Target, a peptidyl-prolyl cis-trans isomerase from Gammaproteobacteria: MNPENVKTVQENSQVEISFKLSLLDGTLVEKTEEDEVFAFQIGDGQFLNNLDELLIGLEVGTTGKFTLMPEQAFGLPDPVNFQTMPKSDFPEDMPLEEGYVIGFNTPTGEEVPATIYDVKENEVVIDFNHPLSGQVVVFEAKIESILS

Starting nanobody (VHH): EVQLVESGGGLVEAGGSLRLSCVASGLPIEYYNLAWFRQVPGQEREFVSHIAFLADRTYYADSVKGRFTISRDNAKNAMYLQMNELKPDDTAVYYCAALPITKTGRYDPDEYAFWGQGTQVTVSS

Structure prediction before any mutation:
Amino acid sequence: MNPENVKTVQENSQVEISFKLSLLDGTLVEKTEEDEVFAFQIGDGQFLNNLDELLIGLEVGTTGKFTLMPEQAFGLPDPVNFQTMPKSDFPEDMPLEEGYVIGFNTPTGEEVPATIYDVKENEVVIDFNHPLSGQVVVFEAKIESILS
Amino acid sequence: EVQLVESGGGLVEAGGSLRLSCVASGLPIEYYNLAWFRQVPGQEREFVSHIAFLADRTYYADSVKGRFTISRDNAKNAMYLQMNELKPDDTAVYYCAALPITKTGRYDPDEYAFWGQGTQVTVSS
């Protein structure tokens, strides 16, 4: 049986989708608004490559829900990149709120991204991994049109 | 300290162009949703443009669509707003702002965690 009479998403297809990207706990990362579409070309490098691949083969009007383990999403965190530090090591005006990504000054004078992972009474756990590493990601998408 | 600093504002005749810059320190903009808002004294802050963490998706208020272009340069920790075909109605203080990646209220200034001090744009007729 050859389904080529039904247009499907292919590598390099120009598509319009509606989508929702969230974490397993329901935390919303990004979504299209009602009546909004997101237009892009499959494989153009603007959307996460793993998400692009999930859309290949879908027909217009198809809604997919994909649960991606961290290895398929933003990667696994390396435990050596967590560091517990006293709150006194941080400037008083630094917002130490869980989930915020701050510029952390290394001893060599370099500023590197770091996520506030856990805020305790006198200590803060800092995570130097990608801010979304270790997260299970839920991607829901509907193919609204295939333009080319 | 976390600091967002706008620049590039000024006085320009209608039909002219300006490019606004927002340079961040203490905050790696690469991991934030970013936006421009503007405010006329006595009015609420008005959404202008937004560039998302995910895939650099861009959003524009209807009043600026086609005339303004938002962009960012993660290597310079900076965001930009190219403003073309300026109109007197574009006169306002322009603010850059950062929205944590766990928030999606891109049009709601109350959802934004970090703000610049603003730069004045004045468009004369």

Numbering is sequential along each chain and follows no antibody scheme. In the starting model, the binder's CDR1 lay against a largely nonpolar target patch around Val101, Ile102 and Pro113. CDR2 met the target's Phe19, Phe38 and Phe47, beside an acidic cluster of Glu30, Glu33 and Glu36. CDR3 reached both that cluster and the target's Pro95 and Tyr100. All structures here were predicted, and every effect on binding was a computational judgment of the modelled interface, not a measurement.

The first variant combined Y32R and F114R and was expected to hurt binding badly. The binder's Tyr32 had rested on target Val101 and hydrogen-bonded to its backbone, while its Phe114 had covered target Pro95 and Tyr100. With both rings replaced by charged side chains, the nanobody could not be placed reliably, and neither swap could be blamed separately.

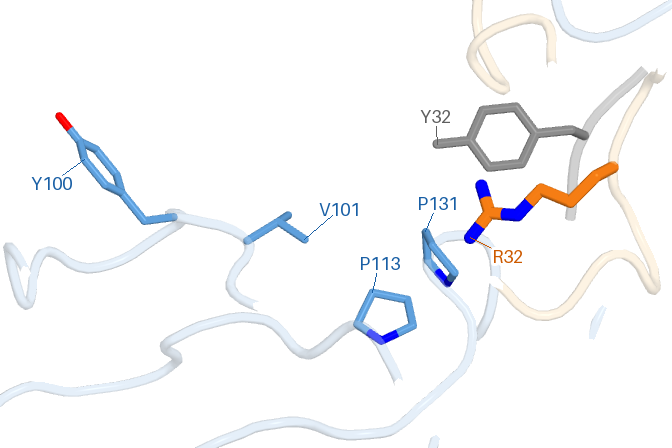
Y32R near target Tyr100, Val101, Pro113 and Pro131, with the old side chain gray, the new one orange and target residues blue. The close-ups each come from a single predicted structure, whose polar contacts are dashed; the description keeps to bonds found in a majority of the models.

Y31V, in CDR1, was expected to hurt. Tyrosine had spanned target Val101, Pro113, H130's imidazole and Pro131, whereas valine found no consistent partner, probably for lack of reach. Contacts from other loops to target Glu30 and Glu33 also disappeared.

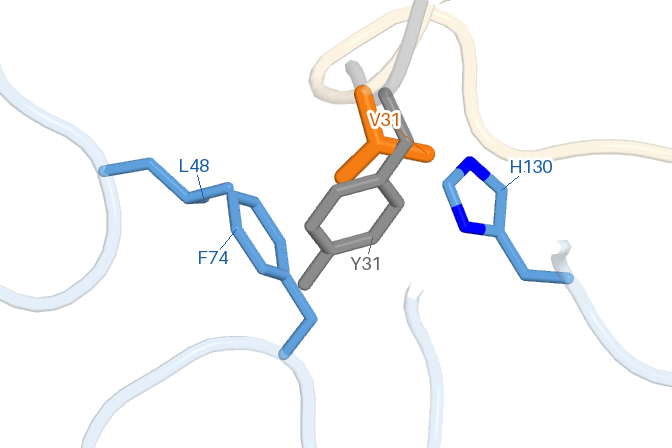
Y31V, with the old binder overlaid on the new pose and target Leu48, Phe74 and His130 drawn.

Serine at the same position, Y31S, was also expected to hurt. Of the tyrosine's partners it kept only target Val101, and a new backbone hydrogen bond between binder Leu27 and target Glu111 did not compensate. This again suggested that the patch needed a broad side chain.

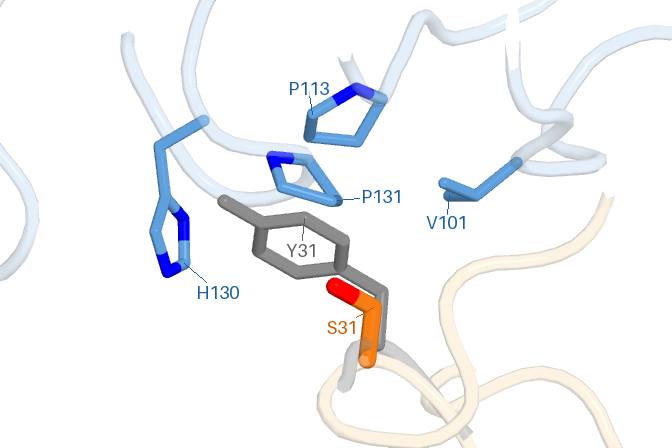
Y31S beside target Val101, Pro113, His130 and Pro131.

Pairing L27D in CDR1 with Y59I in CDR2 was expected to hurt severely. The binder's Leu27 had only grazed target Val101 and Gly103, while its Tyr59 had hydrogen-bonded to target Glu30 and leaned on Glu36. No dependable bound arrangement emerged, so each swap's share remained unclear.

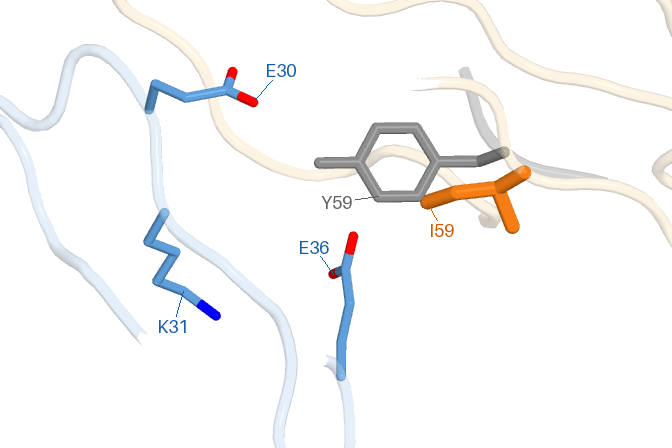
Y59I near target Glu30, Lys31 and Glu36.

The single swap L27A was expected to hurt. Like leucine, alanine only brushed the target strand around Val101. However, binder Gly26 lost its backbone hydrogen bond to target Glu111, and binder Val2 left target Pro95. Leucine may therefore have mattered by holding CDR1 in shape.

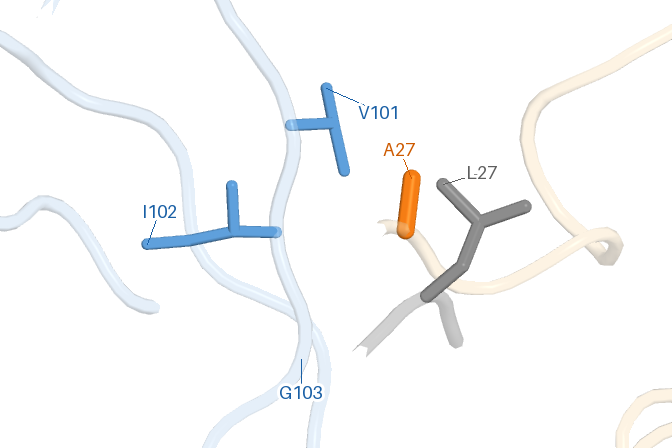
L27A alongside target Val101, Ile102 and Gly103.

One position along CDR1, P28I was expected to hurt greatly. Proline had nestled against target Val101, Ile102 and Pro113, and the isoleucine variant had no trustworthy placement. Since isoleucine is also nonpolar, proline's compact ring or its restraint on the backbone probably mattered.

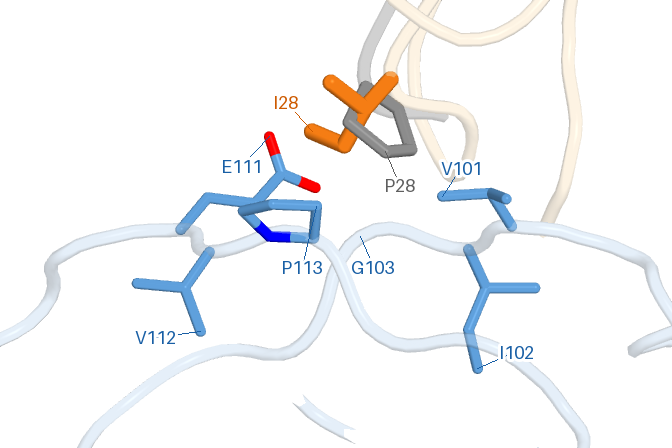
P28I with target Val101 to Gly103 and Glu111 to Pro113.

A55S, in CDR2, was expected to make little difference. Alanine had touched target Gln46, whereas serine hydrogen-bonded to target Glu30 and met Phe47. The binder's neighbouring Leu54 meanwhile traded target Phe19, Glu30 and Phe47 for Phe74, so gains and losses may have cancelled. The swap was not kept.

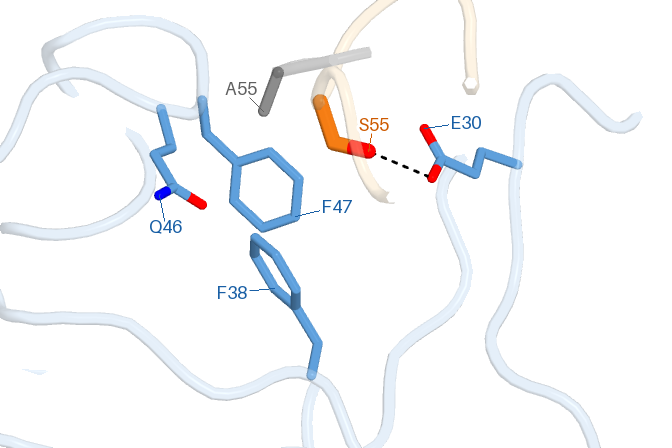
A55S among target Glu30, Phe38, Gln46 and Phe47.

Together, Y31H and Y32N were expected to hurt badly. These CDR1 tyrosines had both contacted target Val101, the first extending to Pro113, His130 and Pro131 and the second bonding to the Val101 backbone. The smaller, more polar pair gave no reliable complex, perhaps because too much ring surface was lost. The starting sequence remained the working design.

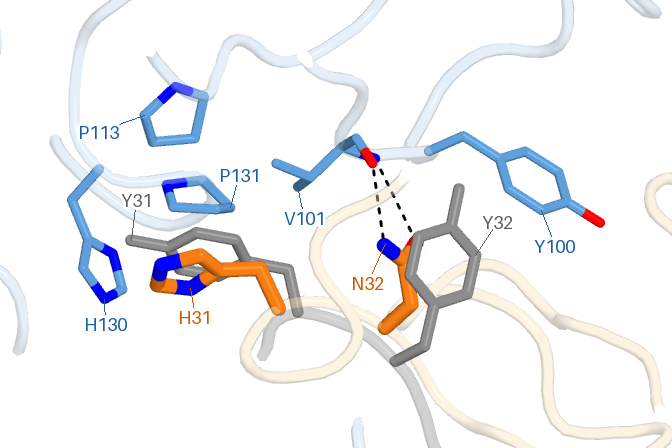
Y31H and Y32N near target Tyr100, Val101, Pro113, His130 and Pro131.

A variant with R57Y and Y59H, both in CDR2, was expected to help, and it became the working design. Binder Arg57 had formed salt bridges with target Glu30 and Glu36. Tyrosine gave these up but stayed against target Phe19, Thr32 and Phe38, lay on Glu30, and hydrogen-bonded to Glu36 and the Glu33 backbone. At binder position 59, histidine replaced a hydrogen bond to target Glu30 with one to Glu36 and also touched Glu33. Hydrogen-bond donors plausibly suited this acidic surface, though neither swap could be credited alone.

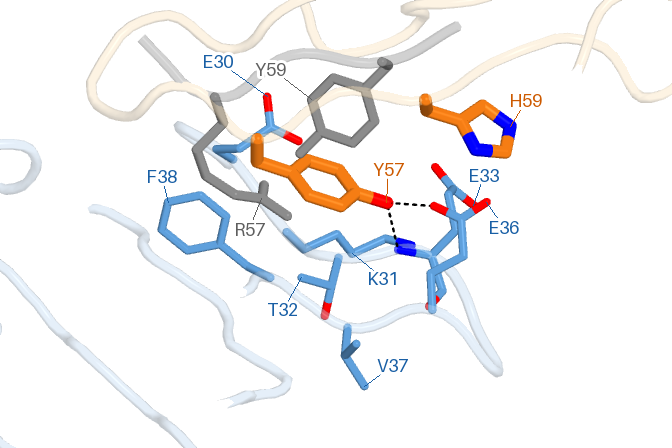
R57Y and Y59H with target Glu30 to Glu33 and Glu36 to Phe38.

On that background, H50R was expected to help and was carried forward. The CDR2 histidine had hydrogen-bonded to target Glu30, and the longer, positively charged arginine made salt bridges with both Glu30 and Glu33. Charge pairing apparently outweighed binder Leu54's loss of contact with target Leu21, Val29 and Leu48.

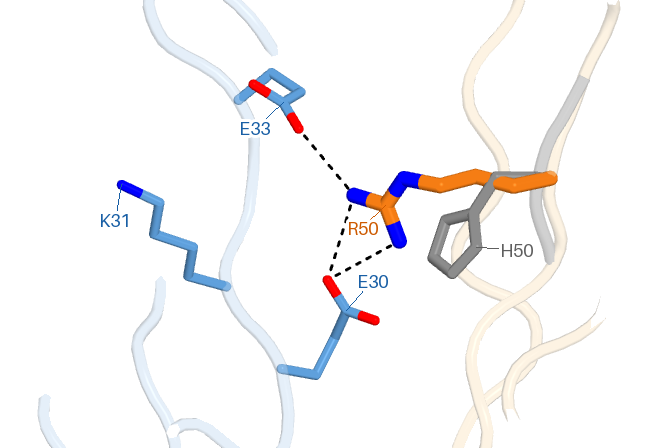
H50R beside target Glu30, Lys31 and Glu33.

Adding a hydroxyl in CDR3 through F114Y was expected to hurt. Phenylalanine had lain against target Pro95 and Tyr100, but tyrosine retained only Pro95, and binder Val2 lost target Met94. The more polar ring may have fitted this spot less well.

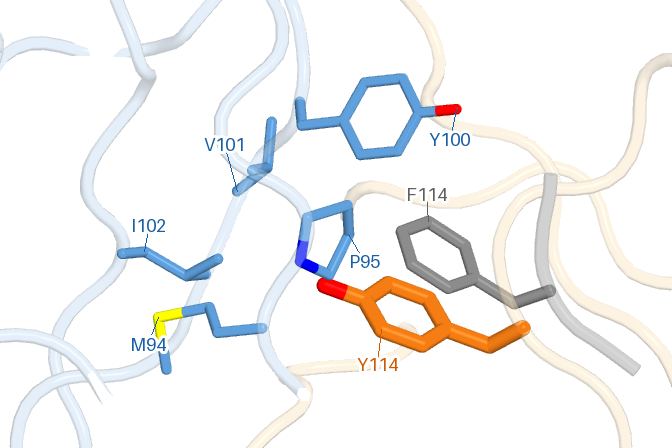
F114Y near target Met94, Pro95 and Tyr100 to Ile102.

With A55I, binding was expected to stay about the same, and alanine was retained. In the working design, alanine touched target Phe38 and Phe47, while isoleucine touched Phe19 and Phe47. The extra bulk seemed merely to exchange one aromatic neighbour for another.

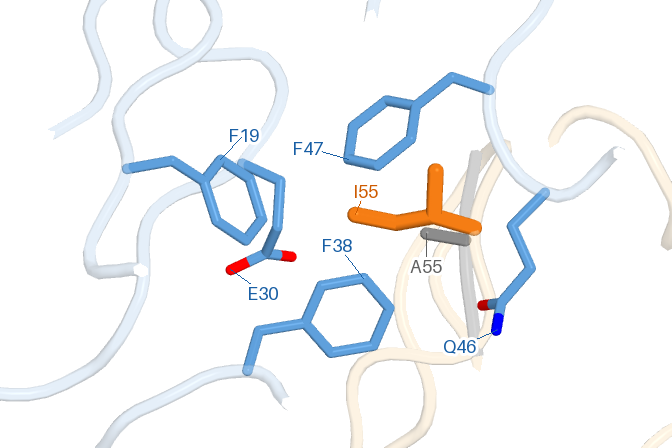
A55I among target Phe19, Glu30, Phe38, Gln46 and Phe47.

Y57K, a further swap in CDR2, was expected to help and joined Arg50 and His59 in the working design. Lysine kept tyrosine's packing against target Glu30, Thr32 and Phe38 and also reached Phe19. Hydrogen bonds to target Glu36 and the Glu33 backbone gave way to salt bridges with Glu30 and Glu36 and a bond to the Lys31 backbone, although binder Arg50 lost its bridge to target Glu33. A nonpolar stem with a charged tip plausibly suited this mixed surface. The original arginine had made the same salt bridges, but with different binder neighbours, so lysine was not shown to beat it directly.

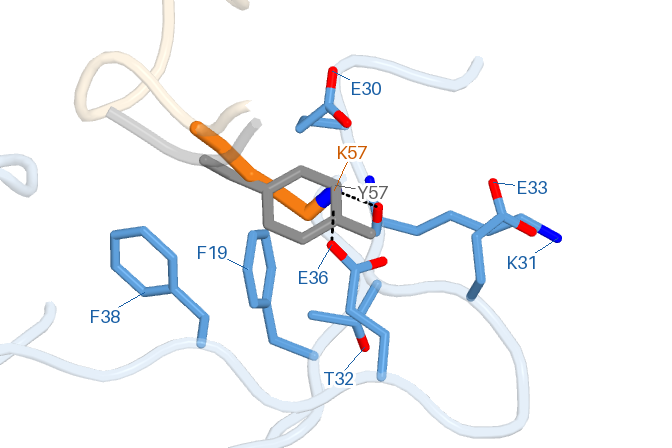
Y57K with target Phe19, Glu30 to Glu33, Glu36 and Phe38.

The combination of P28G in CDR1 and Y107Q in CDR3 was expected to hurt severely. Glycine held none of proline's contacts with target Val101, Ile102 and Pro113. Glutamine only skimmed target Glu33, which the tyrosine had both pressed against and hydrogen-bonded to. Either loss could have contributed.

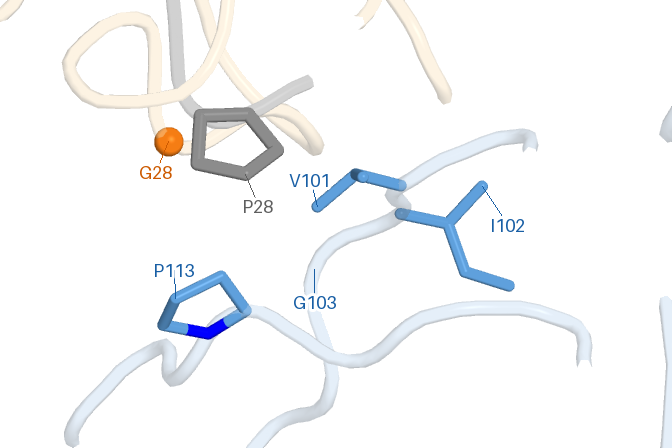
P28G near target Val101, Ile102, Gly103 and Pro113.

P28D alone was expected to hurt greatly. Of the proline's partners, aspartate kept just a faint touch on target Pro113. A carboxylate is costly to bury against nonpolar residues, but the earlier isoleucine result suggested that losing proline's shape also mattered.

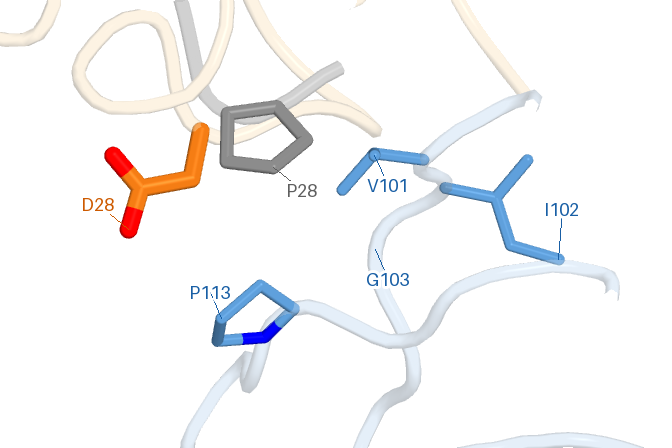
P28D near target Val101, Ile102, Gly103 and Pro113.

In CDR3, A113K was expected to hurt. Lysine preserved alanine's contact with target Tyr100 and gained a salt bridge to Glu97, but binder Lys103 lost its own bridge to that glutamate. The new pair seemed to displace an existing one, although this exchange did not fully explain the decline.

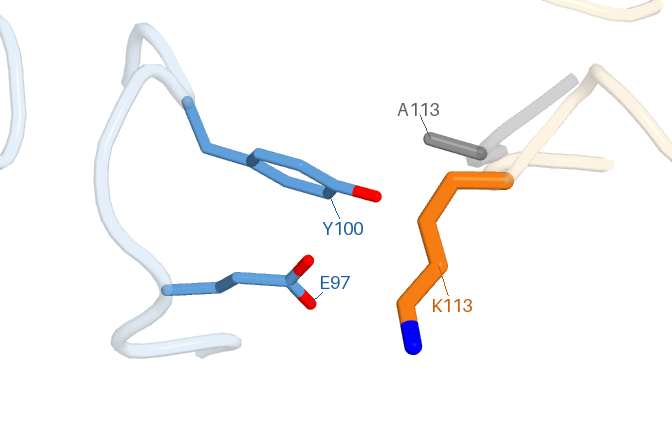
A113K beside target Glu97 and Tyr100.

The best design overall carried H50R, R57K and Y59H relative to the start. Together these swaps were expected to help greatly, and the interface was predicted with confidence.

Final nanobody: EVQLVESGGGLVEAGGSLRLSCVASGLPIEYYNLAWFRQVPGQEREFVSRIAFLADKTHYADSVKGRFTISRDNAKNAMYLQMNELKPDDTAVYYCAALPITKTGRYDPDEYAFWGQGTQVTVSS

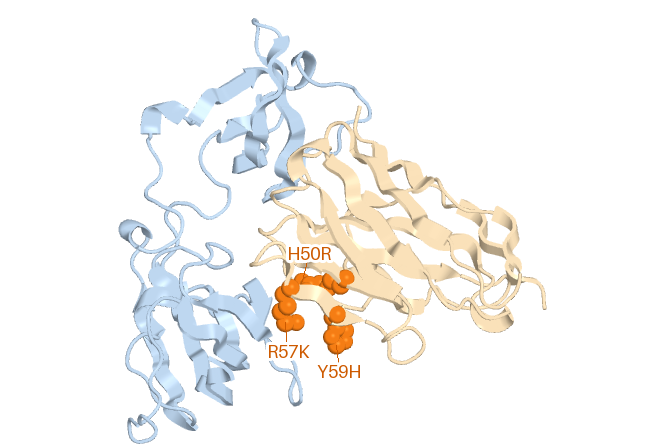
The whole final complex, with the target pale blue, the binder pale orange and the side chains from H50R, R57K and Y59H as orange spheres.

Overall, the predictions favored a binder that kept its rings against the target's nonpolar surfaces. That meant Pro28, Tyr31 and probably Tyr32 on the patch around target Val101, with binder Leu27 apparently supporting the loop, and binder Phe114 against target Pro95 and Tyr100. The gains came in CDR2, where positive or hydrogen-bonding side chains faced the target's acidic cluster: arginine at 50, lysine at 57 and histidine at 59, the last never tested alone. Binder position 55 tolerated alanine, serine or isoleucine. The predictions argued against replacing the binder's Pro28, shrinking its Leu27 or Tyr31, adding a hydroxyl to its Phe114, or placing a lysine at 113, where the nearby target glutamate already had a partner.